Researcher: The target is a bacterial DUF3786 domain-containing protein.

Target sequence: MMERIKVNLDVIEAMLYYWQATSEKEKVGEAYLNDIASMPAMKLIYDEEFNEESVRRALSAISNREMFSGENKKEGRFWNNNMWMLEDLGYTDMMVTPLKTLNLKSLIGKLKNVENSSQYEEIEVAFVPDHLEIYRIVDNKLIVNFFRVKPSLYDESISIGEKDIMEFIEEKIIELLSEKTS

Starting minibinder: MKKNFKAIDGNQDYLDELDLDDDASFAFLMLIQDAAMLSGIKPKEASEILLEIFEKGYKDVEEELEAVLKAFGLEGIDEKKREQIRELLKKIR

Predicted starting complex, target first:
Amino acid sequence: MMERIKVNLDVIEAMLYYWQATSEKEKVGEAYLNDIASMPAMKLIYDEEFNEESVRRALSAISNREMFSGENKKEGRFWNNNMWMLEDLGYTDMMVTPLKTLNLKSLIGKLKNVENSSQYEEIEVAFVPDHLEIYRIVDNKLIVNFFRVKPSLYDESISIGEKDIMEFIEEKIIELLSEKTS
Amino acid sequence: MKKNFKAIDGNQDYLDELDLDDDASFAFLMLIQDAAMLSGIKPKEASEILLEIFEKGYKDVEEELEAVLKAFGLEGIDEKKREQIRELLKKIR
Repeated sequence: MMERIKVNLDVIEAMLYYWQATSEKEKVGEAYLNDIASMPAMKLIYDEEFNEESVRRALSAISNREMFSGENKKEGRFWNNNMWMLEDLGYTDMMVTPLKTLNLKSLIGKLKNVENSSQYEEIEVAFVPDHLEIYRIVDNKLIVNFFRVKPSLYDESISIGEKDIMEFIEEKIIELLSEKTS
Repeated sequence: MKKNFKAIDGNQDYLDELDLDDDASFAFLMLIQDAAMLSGIKPKEASEILLEIFEKGYKDVEEELEAVLKAFGLEGIDEKKREQIRELLKKIR
């Protein structure tokens, strides 16, 4: 029976420190960059073209104000995404703040009537500084690309892919649950 | 440099809308980095300027190169840097 839908912002909170420090020209040590790259939610987006070293190299180049020698579109996209966060920390804060109070408890009731809703006791919705993808599904985890979150200029609403964030999450959790049907 | 053309939101859905193959996508990202770093402007602003130039649909890569260099105030860069930008534009086309 589905009992919990957890929001995981661990990586984003680590990235907020990085973006803030880098924007203020404060040094961010390589150990901190390696810690970010090794976080569990980050490991879910890696492949042969994009890995822990990709993250470390991009973040190091940005922090040192150096040209990033990316090798493919995934690395280039990751570099570009992170540079945008540094360009407007106020906008970045608008992206994060609504997520910190995101309450997914109401979705548990809505989703109990969905086929295979008892497949997982806990579902995790993790926000990650991804590259190309809008979202990914891995077992009981919905991985949302933080860079695709769009805050409203007029209220506390947030959207992704032209949908309200709550509608998007509900839809993708239904998709997540369908992947275990036989 | 034009500041009033299309504004790109804080998300990056626009890259998907360009419908570029992998090599062109990478070349575009590299061009954004070069334009921004050589001219001292933000990558988001560089992206907006480049998209306006691409919308004009230059058929001659040399005309496109000159438009890019003018838009970023880079007419005076050395030939090596000019050639690097030309090659990126060719890959994007």

Modeller: All structures and effects on binding here are computed predictions, not measurements.

Researcher: Is the binder mutation K44→R tolerated without loss of affinity?

Modeller: Yes, and predicted affinity even improves. In helix 3, arginine keeps lysine's contact with target W84 and backbone hydrogen bond to target E87. It adds a salt bridge with E87, which may explain the gain. R44 is carried forward.

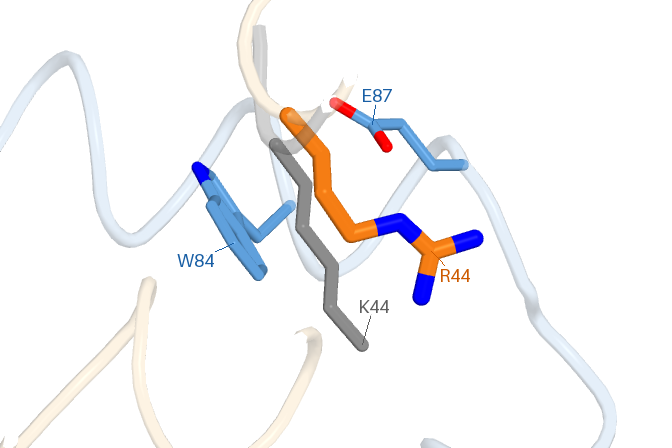
K44→R beside target W84 and E87, with the old side chain gray, the new one orange and target residues blue. Throughout, dashed lines are the polar contacts of just the one model drawn; the text goes by what most predictions agree on, which may be fewer bonds.

Researcher: Would F26→M tighten or loosen the grip on the target?

Modeller: Loosen it greatly, the prediction says. F26 in helix 2 lies against target G70, E71, N72 and K73. Methionine reaches target G76 but leaves E71 and K73, suggesting that a flexible chain covers this stretch less well than a flat ring.

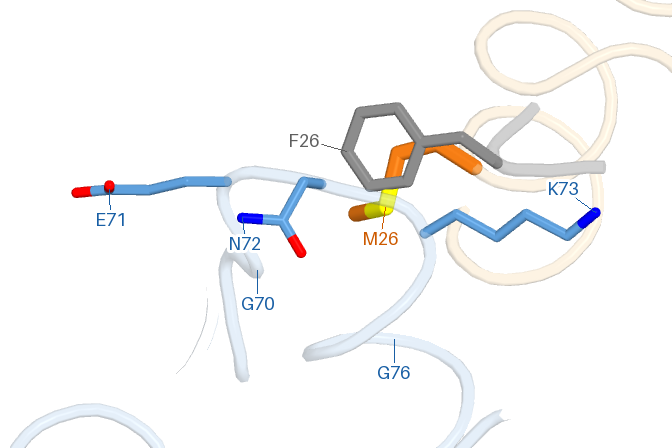
F26→M with target G70, E71, N72, K73 and G76.

Researcher: What is the expected affinity change for the D16→P candidate?

Modeller: A large decrease. D16 in helix 1 forms salt bridges with target R77 and R148. Proline removes the charge and may distort the helix, though the candidate cannot be placed reliably enough to inspect its contacts.

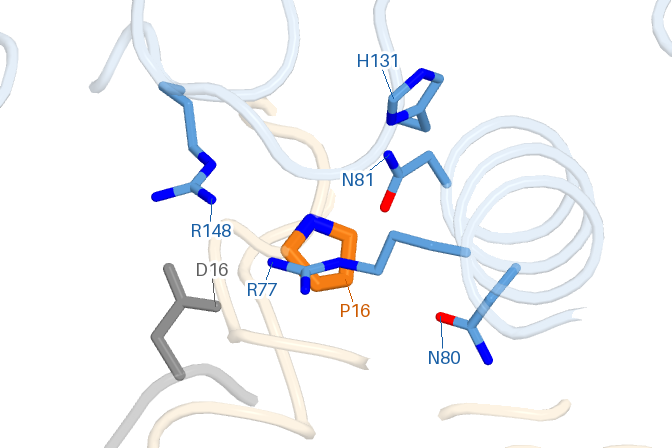
D16→P laid onto the earlier design's pose, near target R77, N80, N81, H131 and R148.

Researcher: Is A7→K tolerated?

Modeller: Yes, and modelled binding strengthens. Neither residue at this loop position touches the target consistently, and binder D13 loses a salt bridge with target K150, so the contacts don't explain the gain. K7 joins R44 in the best design so far.

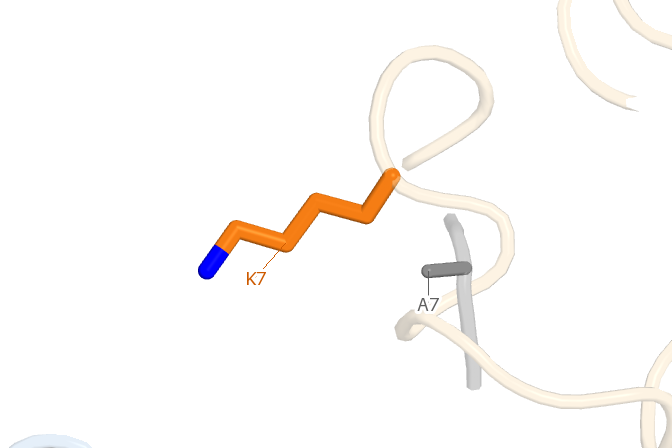
A7→K, with the old binder laid onto the new pose and no target residue near enough to draw.

Researcher: Would the reversal R44→K tighten or loosen the grip?

Modeller: It is predicted to loosen it. Lysine still rests on target W84 but loses the backbone hydrogen bond to target E87. Arginine shows no salt bridge in this background, so that bridge is probably not its whole advantage. R44 stays.

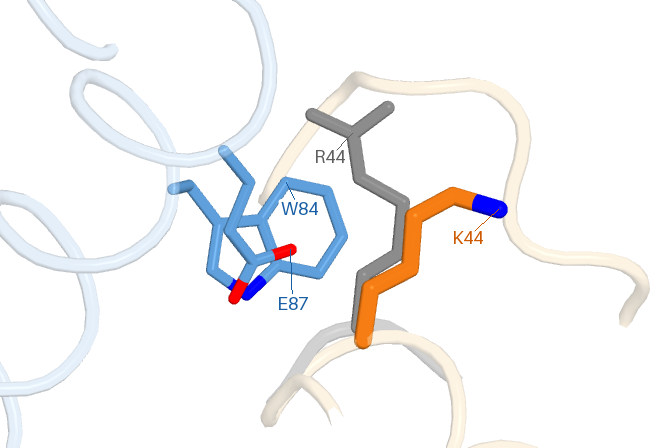
R44→K with target W84 and E87.

Researcher: What affinity change is expected for Q12→Y?

Modeller: A large drop. From a binder loop, Q12 hydrogen-bonds to target N80 and N81. Tyrosine keeps the backbone bond to target R77 and lies against target W84, M95 and F147, but those asparagine bonds disappear, as does binder D9's salt bridge with target K150. Hydrophobic contact apparently cannot replace the amide's polar fit.

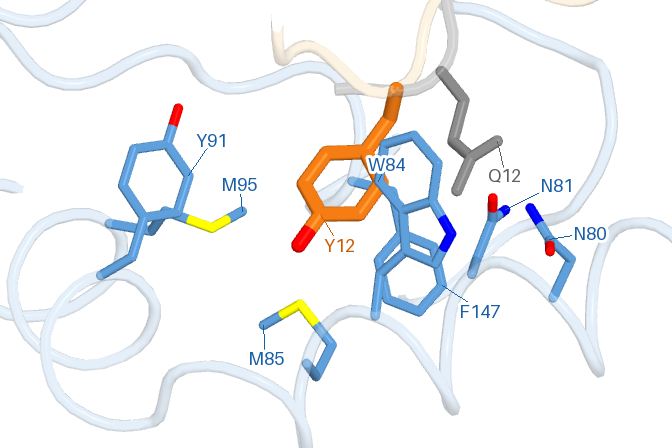
Q12→Y among target N80, N81, W84, M95 and F147.

Researcher: Is S25→Q tolerated without loss of affinity?

Modeller: Yes, with predicted affinity about unchanged. This helix 2 position still touches target K73 and gains a hydrogen bond to target R77, perhaps offset by the cost of ordering a longer side chain. The mutation is not kept.

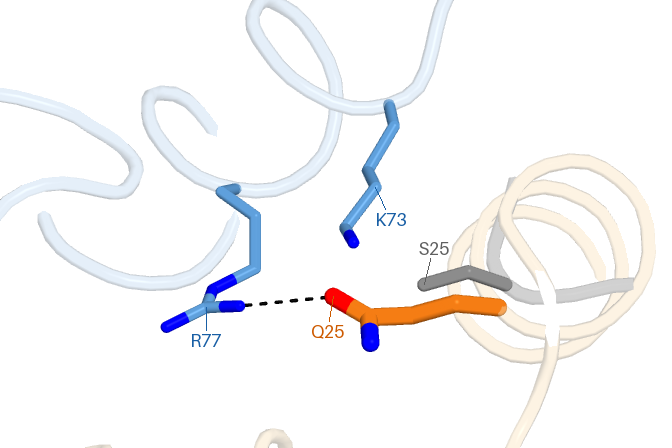
S25→Q with target K73 and R77.

Researcher: Would D34→F strengthen or weaken the hold?

Modeller: Weaken it, as modelled. D34 in helix 2 only grazes target M67. Phenylalanine settles against that methionine, normally a suitable partner, but binder D9 loses its salt bridge with target K150, which may outweigh the new packing.

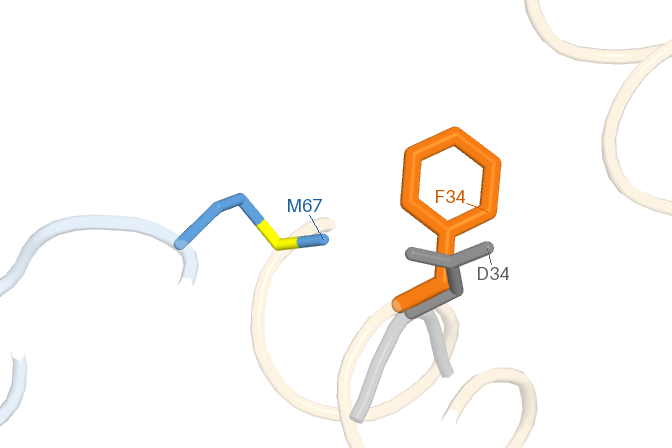
D34→F beside target M67.

Researcher: What is the expected affinity change for F26→V?

Modeller: A steep decrease. The binder adopts another pose, in which valine touches target R77 and makes a backbone hydrogen bond to target N80. This short, branched side chain probably cannot span the target's G70 to K73 stretch as the ring does.

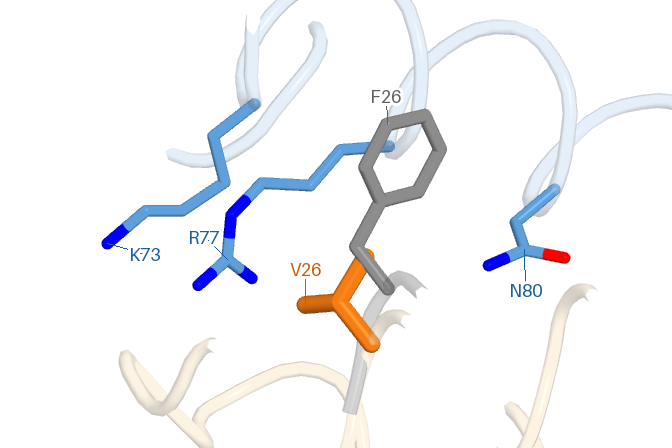
F26→V, with the old binder laid onto the new pose, near target K73, R77 and N80.

Researcher: Can the binder take D16→F without losing affinity?

Modeller: No, predicted affinity falls sharply, and no dependable bound arrangement emerges. Phenylalanine cannot form aspartate's salt bridges with target R77 and R148. Since it suits a helix better than proline yet also fares badly, the missing charge is the likely common cause.

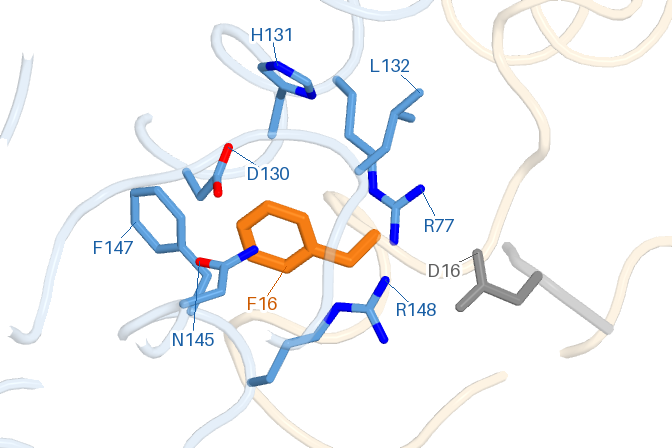
D16→F laid onto the earlier design's pose, near target residues including R77, H131, F147 and R148.

Researcher: Would N11→H tighten or loosen the grip?

Modeller: The prediction is a looser grip. Loop residue N11 only brushes target W84, F147, R148 and K150, and histidine is similarly peripheral, near target W84, Y91 and F147. Target K150 switches its salt bridge from binder D9 to D13, but the contacts offer no clear cause.

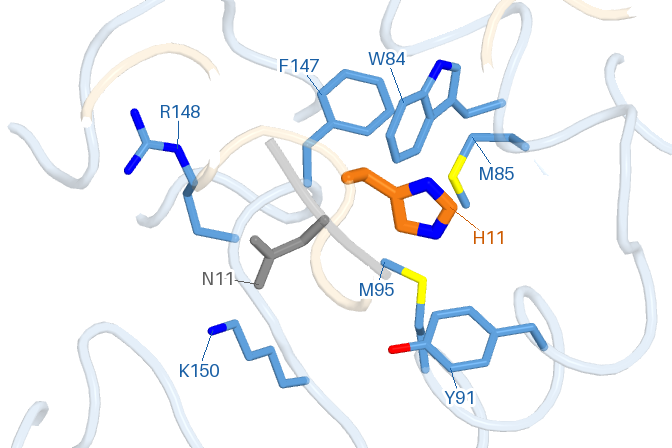
N11→H among target W84, Y91, F147, R148 and K150.

Researcher: How is affinity expected to change with F26→E?

Modeller: It should fall a long way. Of the ring's partners, glutamate retains only target K73. Binder D34 gains contact with target M67, but binder D9 loses its bridge to target K150, and binder Q12 its backbone bond to target R77. Even beside a lysine, negative charge seems a poor substitute for aromatic surface.

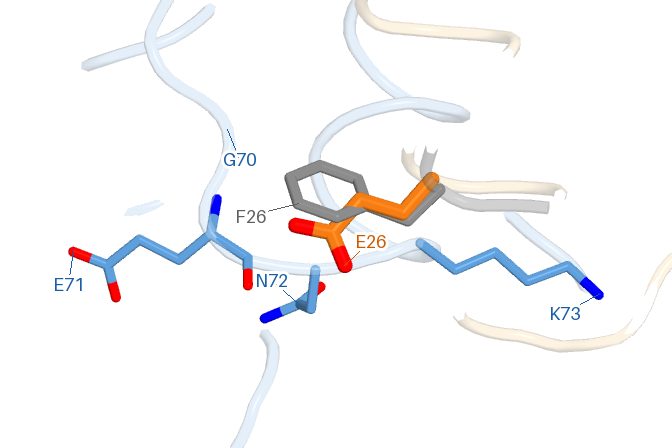
F26→E with target G70, E71, N72 and K73.

Researcher: Is D22→A tolerated?

Modeller: No, computed affinity is lower. D22 in helix 2 forms a salt bridge with target K73, whereas the small, neutral alanine hardly reaches it. Losing the charge pair probably accounts for the decline.

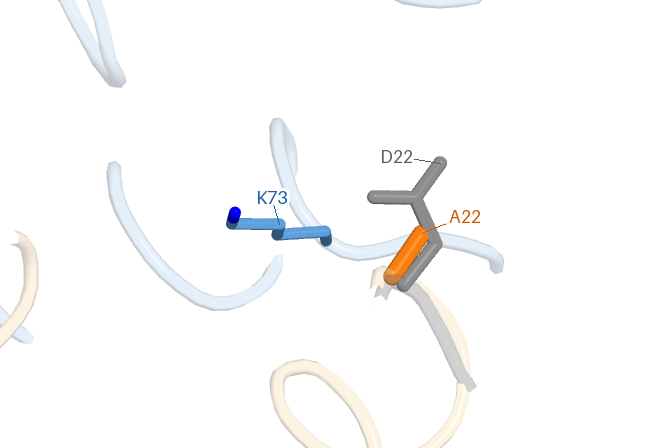
D22→A beside target K73.

Researcher: Would D22→Q tighten or loosen the hold?

Modeller: Loosen it considerably, by prediction. Glutamine lies against target K73 without a salt bridge, again suggesting that charge matters here. The contacts don't show why it fares worse than alanine.

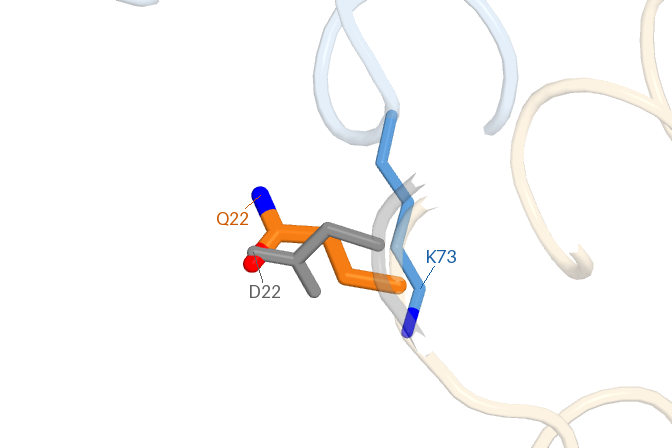
D22→Q beside target K73.

Researcher: What is the expected affinity change for the Q33→W candidate?

Modeller: A large decrease. Q33 in helix 2 nestles against target M67, F68 and W79 and hydrogen-bonds to the F68 backbone. With tryptophan the binder sits differently, and the ring meets target W79, M83, W84 and E87. It is probably too bulky for the site the slender amide occupies.

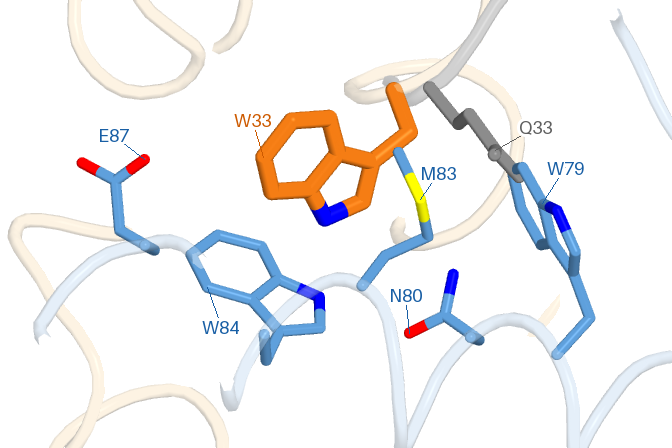
Q33→W, with the old binder laid onto the new pose, near target W79, N80, M83, W84 and E87.

Researcher: Does affinity hold up under Y14→L?

Modeller: No, a large loss is predicted. Y14 in helix 1 leans on target W84, while leucine finds no lasting contact. Target K150 also trades binder D9 for D13 as its salt bridge partner. The tyrosine ring likely supplies reach and surface that leucine lacks.

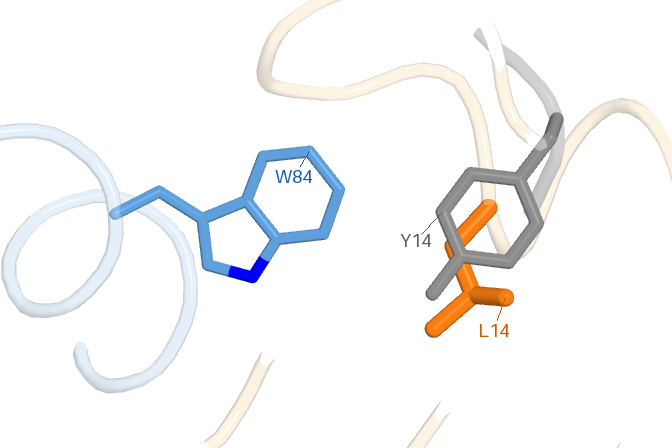
Y14→L beside target W84.

Researcher: Would P43→Y tighten or loosen the grip?

Modeller: Loosen it markedly, as modelled. P43 in helix 3 rests on target M83 and E87. Tyrosine spreads over target W79, N80, M83 and W84, with a hydrogen bond to N80 and a backbone bond to E87. Binder R44 gains a salt bridge with target D88, but binder S25 leaves target K73. The large ring may shift the binder at the expense of its overall fit.

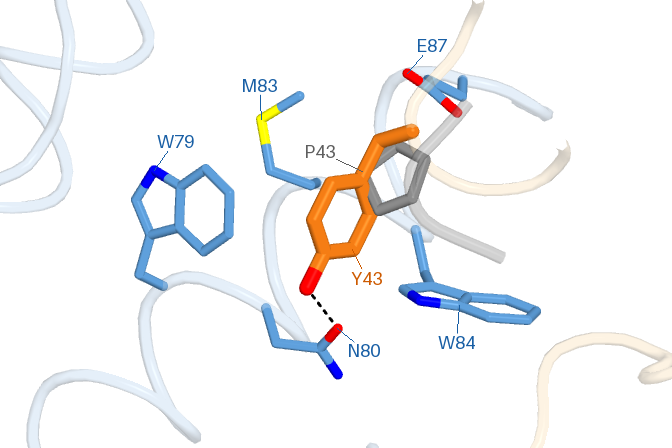
P43→Y with target W79, N80, M83, W84 and E87.

Researcher: What affinity change is expected for P43→A?

Modeller: A large increase. Alanine gives up proline's packing against target M83 and E87 and makes a backbone hydrogen bond to E87, while binder R44 loses its own. Unlike proline, alanine has a backbone NH to donate. Tyrosine also makes a backbone bond there, so the benefit plausibly comes from forming it without added bulk. A43 is kept.

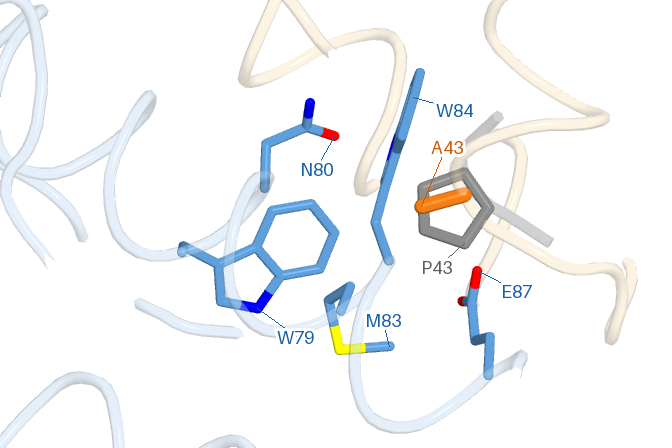
P43→A with target W79, N80, M83, W84 and E87.

Researcher: Which design is best overall?

Modeller: The one carrying A7→K + P43→A + K44→R. It is predicted to bind far better than the starting design, and its interface is modelled with confidence.

Final sequence: MKKNFKKIDGNQDYLDELDLDDDASFAFLMLIQDAAMLSGIKAREASEILLEIFEKGYKDVEEELEAVLKAFGLEGIDEKKREQIRELLKKIR

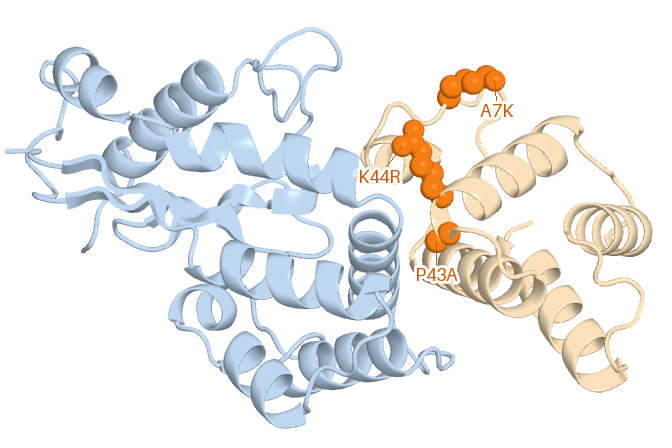
The whole final complex, with the target pale blue, the binder pale orange and side chains that differ from the start as orange spheres.

Researcher: What does this target want from a binder?

Modeller: The predictions favor acidic side chains facing its basic ones: binder D16 against target R77 and R148, and binder D22 against target K73. They favor aromatic rings at binder F26, covering target G70 to K73, and binder Y14, on target W84. Glutamines supply the polar fit, with binder Q12 at target N80 and N81, and binder Q33 at the backbone of target F68.

Near target E87, they favor a small residue with a free backbone NH at binder position 43, and arginine over lysine at 44. Lysine is preferred to alanine at binder position 7, for no evident structural reason.

They argue against neutralizing binder D16 or D22, replacing the rings at 14 or 26, putting histidine at 11, or adding bulky aromatics at 12, 33, 34 or 43. Extra contact alone does not reliably raise predicted affinity, so the safer course is to preserve those charge pairs, rings and amides.